# Substitutions in a minibinder against a Rap1a immunity protein domain

The binder covers a mostly helical surface on a Rap1a immunity protein domain-containing protein from Thalassospira sp., where nonpolar and aromatic side chains lie among charged ones. All structures and binding changes here come from computation rather than experiment.

Target: MKRLLCTILLSLVVLPSANADTGNDLLSMCSDSRDEAQLYCVTYINGIVDGLSIVPNKTFCAPTGVDWRQVRDISIEYINGLPEFRHVLAAILVNSAMTEAFPCQN

Starting binder, 65 residues: QSRFDMFIEFVREVFERAKKKGGKAAELLALLDASDDDDGDPSDETIDIMRQALQIAMREMFLGA

Structure prediction before any mutation:
Amino acid sequence: MKRLLCTILLSLVVLPSANADTGNDLLSMCSDSRDEAQLYCVTYINGIVDGLSIVPNKTFCAPTGVDWRQVRDISIEYINGLPEFRHVLAAILVNSAMTEAFPCQN
Amino acid sequence: QSRFDMFIEFVREVFERAKKKGGKAAELLALLDASDDDDGDPSDETIDIMRQALQIAMREMFLGA
């Protein structure tokens, strides 16, 4: 009974899902006219790109001095162009956008 | 949803501290108060000023610079 209660608690407790932004969530913030939403949009996208730029198996190679406006516009345009994939994690879509725009040589 | 709410609260706290300190970030934030962001989307210049203000304010808060 006590062990069954623990098992039921595990199955009844809504495990906190990873609250990762989807392409839809990101586009919603990037299209919001509030200053804070636009700051979030830019900071989130460029934070993803910065983090992915230092991983050992990175798939994009942005030129030195690439501008945050370029990174934002590349990402938004890519996600807008793929409505069937907007439920996918925003980080995956941003990585795909940057990979298409700036593929690594070799 | 909660990531955006946490981000907003963080930015508000950081900017509030920067305004009290009266440093470079406070000067940038004063430029935003003087500019009239009407009903439309903020300009890239406004976004850039906010981005720079956040970077400078965070450096002042965490690095003491």
């Amino acid at each position: 009974m006590k062990r069954l209660l623990c098992t039921i608690l595990l199955s009844l407790v809504v495990l906190p899902s990873a609250n990762a932004d989807t392409g839809n969530d990101l586009l919603s913030m990037c299209s919001d006219s509030r200053d804070e939403a636009q700051l979030y949009c830019v900071t989130y996208i460029n934070g993803i790109v910065d983090g992915l730029s230092i991983v050992p198996n990175k798939t994009f190679c942005a030129p030195t001095g690439v501008d945050w406006r370029q990174v934002r516009d590349i990402s938004i345009e890519y996600i807008n162009g793929l409505p069937e994939f907007r439920h996918v994690l925003a980080a995956i879509l941003v990585n795909s956008a940057m990979t298409e725009a700036f593929p690594c040589q070799n | 949803q909660s990531r955006f709410d946490m981000f907003i609260e963080f930015v508000r706290e950081v900017f509030e501290r920067a305004k009290k300190k009266g440093g470079k970030a406070a000067e940038l934030l004063a430029l935003l108060d003087a500019s009239d962001d009407d009903d439309g989307d903020p300009s890239d210049e406004t976004i850039d000023i906010m981005r720079q203000a956040l970077q400078i304010a965070m450096r002042e808060m965490f690095l003491g610079a």

Initially, the binder's first helix lies against the target's M29 and R34 to Y40 region, while its third helix reaches D35, Q38, L39, V42, W68, R69 and R72. Each variant is made from and compared with the template, the best design so far, which changes only when a variant improves on it.

## 1. Position 51

Suppose R to K at position 51 is introduced into the binder. What happens to binding?

Result: It probably weakens. The binder's R51 rests against the target's W68, whereas the variant cannot be placed reliably. Lysine keeps the charge but lacks arginine's flat guanidinium group, which may suit the aromatic ring better.

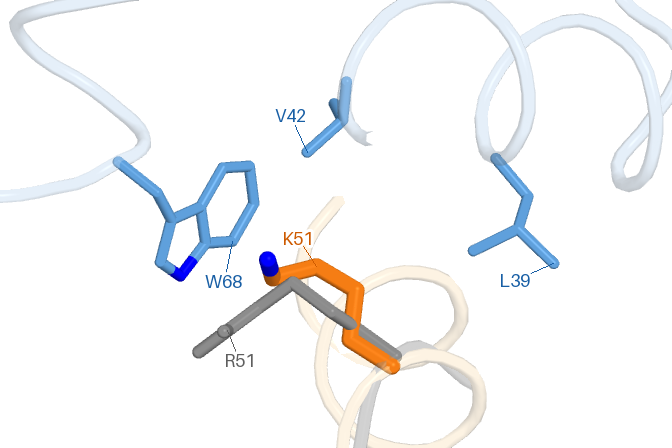
R to K at position 51, overlaid on the template's pose, with the old side chain gray, the new one orange, and target L39, V42 and W68 blue. Dashes in these pictures mark polar contacts in a single prediction; the text follows the consensus of the predictions, so the two can differ.

## 2. Position 44

Is D to T at position 44 affinity-enhancing, affinity-reducing or neutral?

Result: Affinity-reducing, as predicted. The binder's D44 touches the target's W68 and forms a salt bridge with its R72. The variant's pose is uncertain, but uncharged threonine cannot make that bridge, a plausible cause.

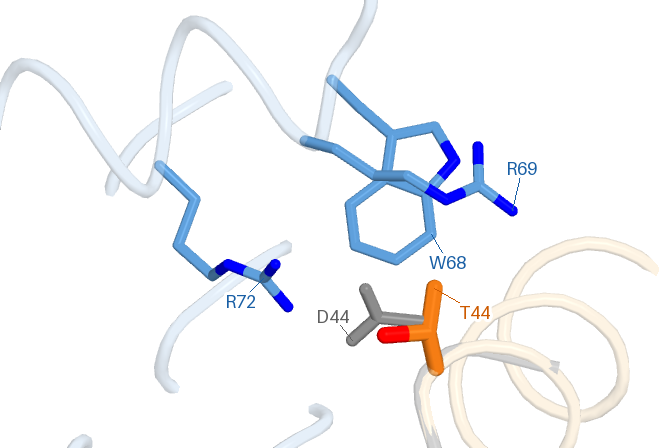
D to T at position 44, overlaid on the template's pose, near target W68, R69 and R72.

## 3. Position 46

Does T to H at position 46 affect binding at all?

Result: Yes, the model has it strengthening. In the binder's third helix, threonine only grazes the target's D35, while histidine hydrogen-bonds to it, apparently helped by its longer reach. The binder's R3 also gains contact with the target's Y40. This variant becomes the template.

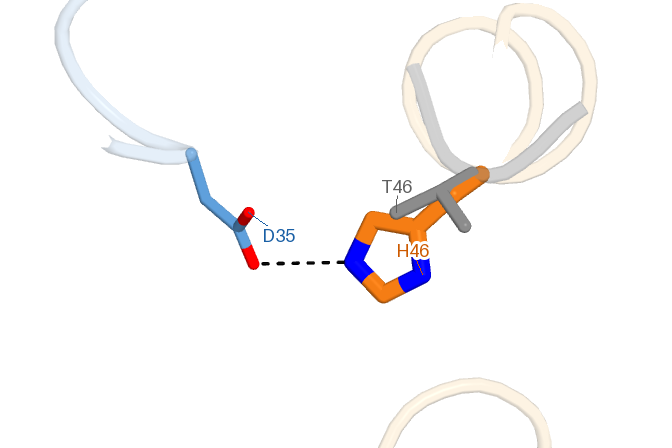
T to H at position 46, beside target D35.

## 4. Position 4

Suppose the first helix takes F to M at position 4. How does binding respond?

Result: It likely improves. Methionine keeps phenylalanine's contacts with the target's M29, A37 and Y40 but gives up R34 and E36. The binder's D5 now forms a salt bridge with that R34, and its I8 and V11 reach the target's A37 and E36, respectively. Removing the ring may let the helix settle better, despite some lost peripheral contacts. The substitution is carried forward.

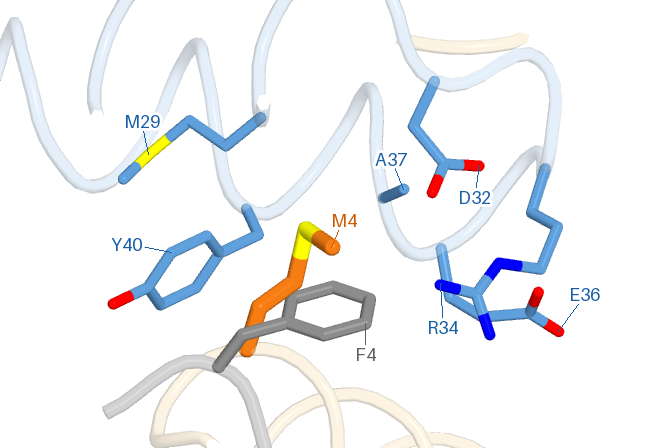
F to M at position 4, among target M29, R34, E36, A37 and Y40.

## 5. Position 48

How would you classify D to Y at position 48?

Result: Predicted to be affinity-reducing. The binder's D48 hydrogen-bonds to the target's W68 and pairs with its positive R69. Tyrosine holds no consistent target contact, suggesting that a small carboxylate fits where a large neutral ring does not.

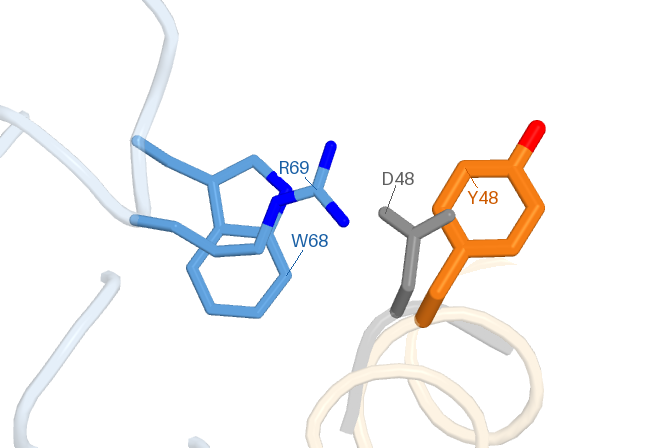
D to Y at position 48, near target W68 and R69.

## 6. Position 8

Does I to L at position 8 make any difference?

Result: Yes, predicted binding weakens sharply. Isoleucine touches the target's E36 and A37, leucine only E36. The binder's D5 loses its salt bridge, and its V11 and R12 leave the target's E36. Moving one branch of the side chain seems enough to unsettle the first helix.

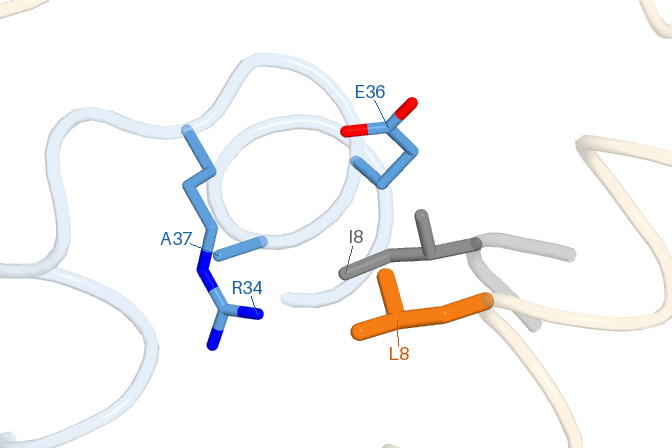
I to L at position 8, near target R34, E36 and A37.

## 7. Position 54

Suppose the binder receives L to E at position 54. What follows?

Result: Probably little change in binding. Leucine only brushes the target's L39. Glutamate lies more fully against it, but a charged group presumably gains little from a nonpolar neighbor. The template keeps leucine.

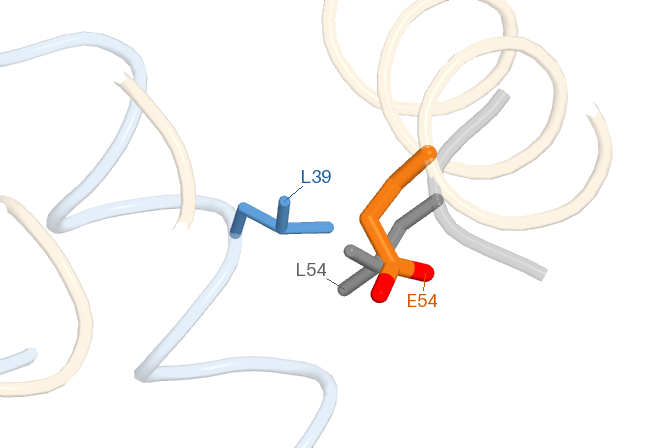
L to E at position 54, beside target L39.

## 8. Position 4

Is M to L at position 4 enhancing, reducing or neutral?

Result: Neutral in the prediction. Both side chains meet the target's M29, A37 and Y40, while the binder's I8 trades the target's A37 for R34. Either medium-sized nonpolar residue appears to serve, and methionine stays.

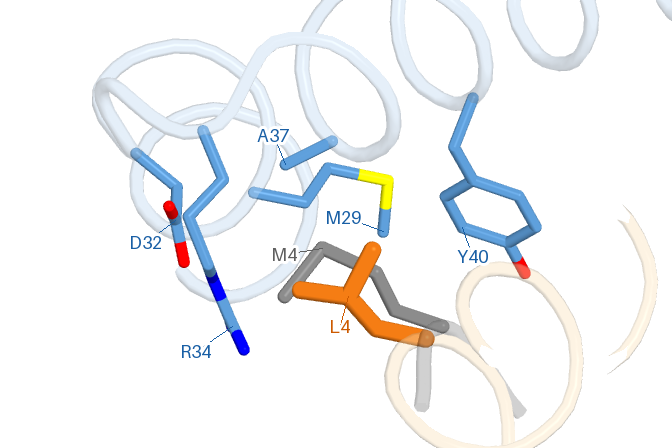
M to L at position 4, among target M29, A37 and Y40.

## 9. Position 47

Does I to M at position 47 alter binding?

Result: Yes, it is expected to weaken greatly. Methionine retains isoleucine's contacts with the target's Q38 and W68 and adds L39. However, the binder's M50 loses the target's E36, and its R12 approaches the like-charged target R34. The longer side chain may shift how the binder sits.

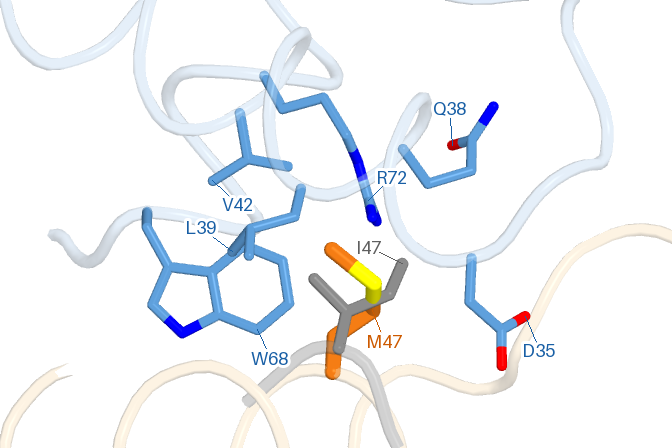
I to M at position 47, among target Q38, L39 and W68.

## 10. Position 44

Suppose D to Y at position 44 is introduced. What happens to binding?

Result: It probably weakens a great deal. Tyrosine still touches the target's W68 and R69 and adds a hydrogen bond to its D73. That apparently cannot repay losing both the salt bridge to the target's R72 and the bond between binder D48 and target W68.

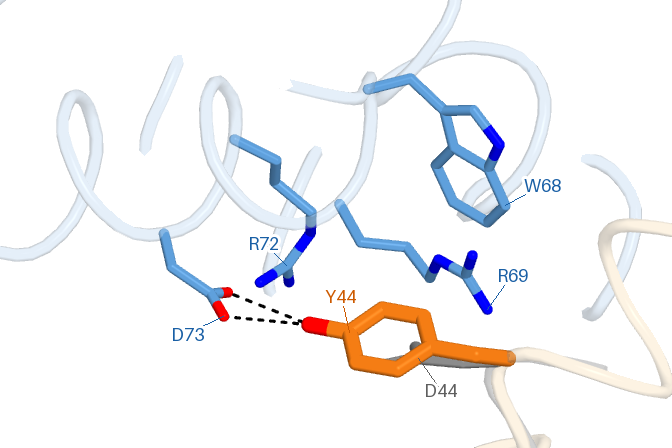
D to Y at position 44, near target W68, R69, R72 and D73.

## 11. Position 7

How would you classify F to M at position 7?

Result: Affinity-reducing, by the computation. Phenylalanine spans the target's L39 and Y40, whereas methionine reaches only Y40. The binder's F15 and L54 move against L39, but its M4 loses the target's A37. Unlike position 4, this position seems to need the broad ring.

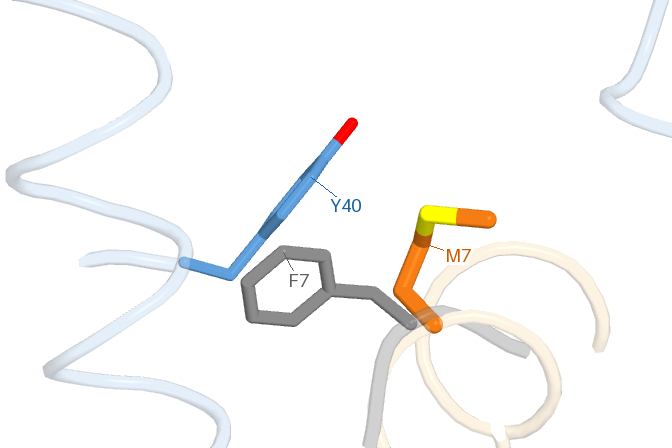
F to M at position 7, with the template overlaid on the variant's pose, beside target Y40.

## 12. Position 44

Does D to R at position 44 do anything to binding?

Result: Yes, modelled binding falls steeply. Arginine finds a salt bridge with the target's D67 but abandons W68, R69 and R72. Threonine, tyrosine and arginine all remove the negative charge and all fare worse, which points to the value of an acid facing the target's arginines.

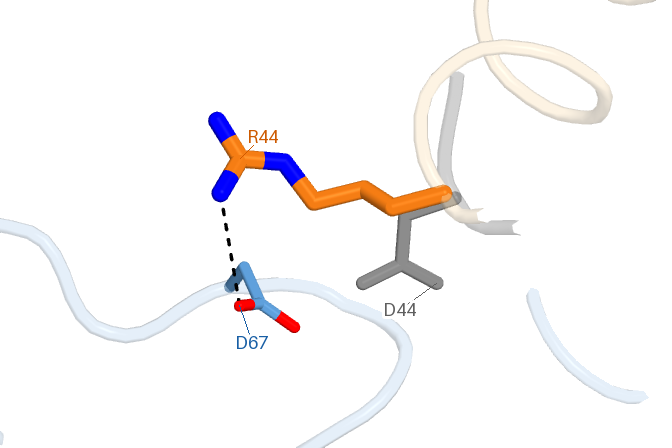
D to R at position 44, with the template overlaid on the variant's pose, beside target D67.

## 13. Position 50

Suppose the third helix takes M to K at position 50. How does binding respond?

Result: It likely becomes much weaker. Methionine lies against the target's D35, E36 and L39, and the variant has no dependable pose. Despite those nearby acids, the position may be too enclosed for a charge.

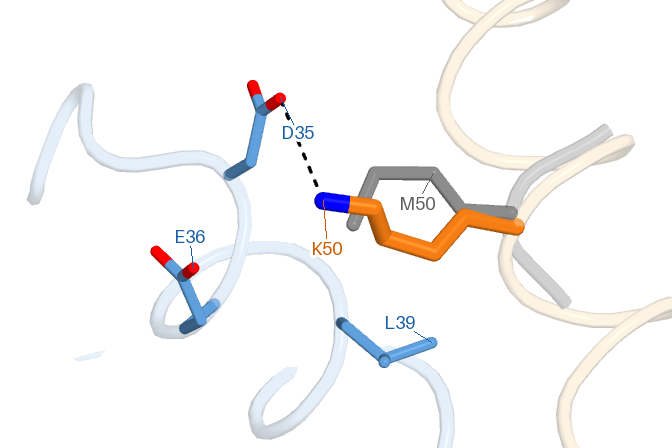
M to K at position 50, near target D35, E36 and L39.

## 14. Position 47

Is I to H at position 47 enhancing, reducing or neutral?

Result: Predicted to be strongly affinity-reducing. Isoleucine fits against the target's Q38 and W68, while histidine leaves the binder's placement uncertain. A flat, polar ring is probably a poor substitute for a compact nonpolar branch.

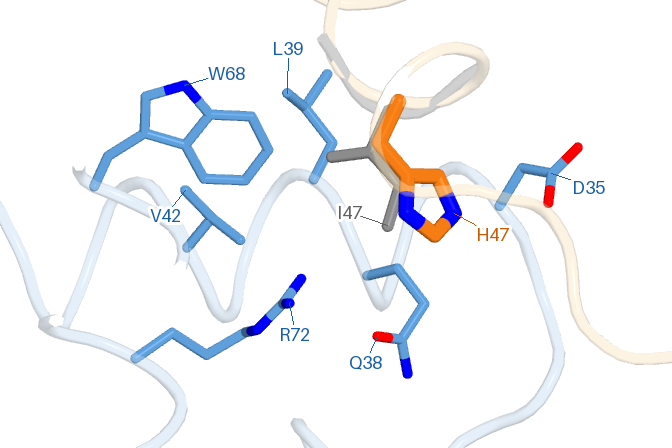
I to H at position 47, near target Q38, L39, V42 and W68.

## 15. Position 47

Does I to P at position 47 change binding?

Result: Yes, the predicted loss is large. Proline loses the target's Q38 and only skims L39 and W68, and the binder's P42 and D44 also shed contacts. Proline can distort a helix, but the similar declines with methionine and histidine suggest that isoleucine's shape itself matters.

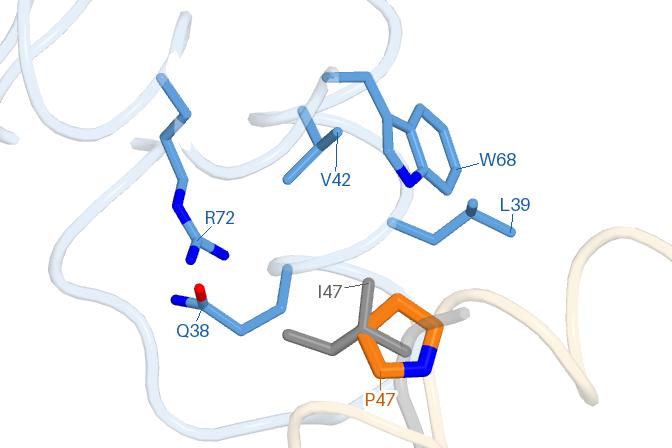
I to P at position 47, near target Q38, L39 and W68.

## 16. Positions 7 and 51

Suppose F to I at position 7 and R to N at position 51 arrive together. What follows?

Result: Binding probably weakens severely. The binder's position 7 keeps the target's Y40 but loses L39, while position 51 keeps L39 but loses W68. The binder's M4 also parts from the target's A37 and Y40. Earlier variants suggest both positions are sensitive, but the cost cannot be divided between these substitutions.

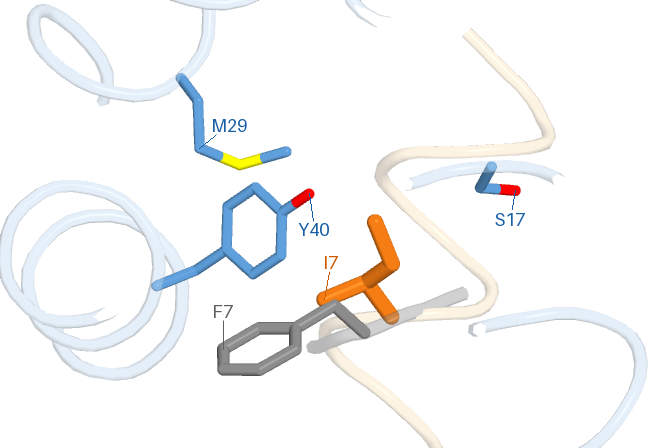
F to I at position 7, with the template overlaid on the variant's pose, near target S17, M29 and Y40.

## 17. Positions 3 and 41

How would you classify R to P at position 3 combined with D to K at position 41?

Result: Affinity-enhancing, as modelled. Proline gives up arginine's hydrogen bond to the target's N19 backbone and its salt bridge with D21, and only grazes Y40. In the binder's loop, lysine lies against the target's S33 and Q38, where aspartate merely brushed S33. That longer reach may help, but neither substitution is tested alone. Both are kept.

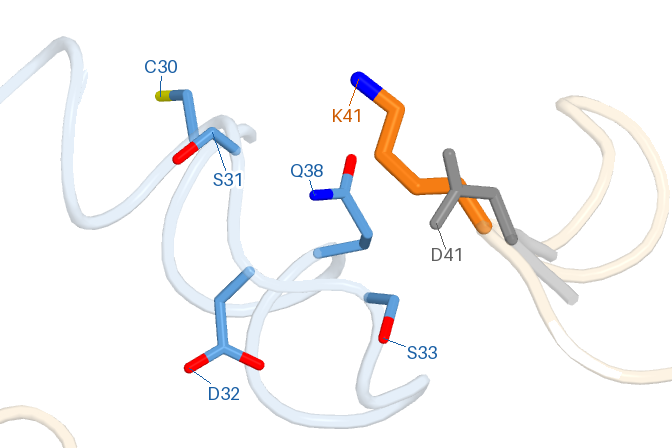
D to K at position 41, near target D32, S33 and Q38.

## What this target wants from a binder

The best design is variant 17, which carries P3, M4, K41 and H46. It has a confidently modelled interface and is predicted to bind far better than the start.

Final binder: QSPMDMFIEFVREVFERAKKKGGKAAELLALLDASDDDDGKPSDEHIDIMRQALQIAMREMFLGA

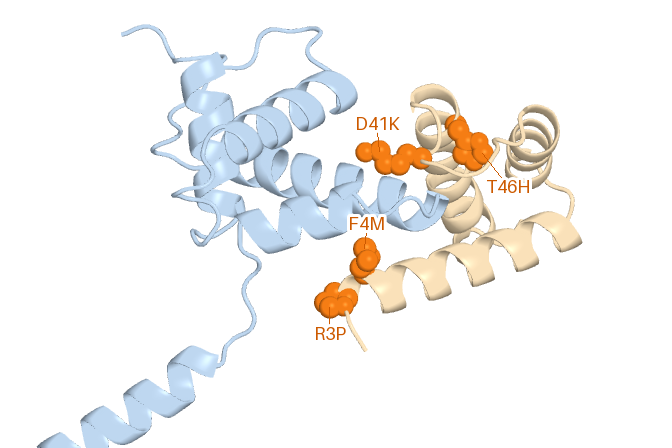
The final complex, with the target pale blue, the binder pale orange, and side chains that differ from the start as orange spheres.

On the binder's first helix, the predictions favor methionine or leucine at position 4 against the target's M29, A37 and Y40, phenylalanine at 7 across its L39 and Y40, and isoleucine at 8 beside its E36 and A37.

On the third helix, they favor isoleucine at 47 and methionine at 50 for close packing, and histidine at 46 to hydrogen-bond with the target's D35. Around the target's W68, R69 and R72, they favor aspartates at binder positions 44 and 48 and arginine at 51. Position 54 tolerates glutamate, while P3 and K41 are supported only as a pair.

The predictions argue against removing either aspartate, putting lysine at 50, or assuming that a similar side chain will do at 8, 47 or 51. A new contact can cost more than it brings when neighboring ones are lost.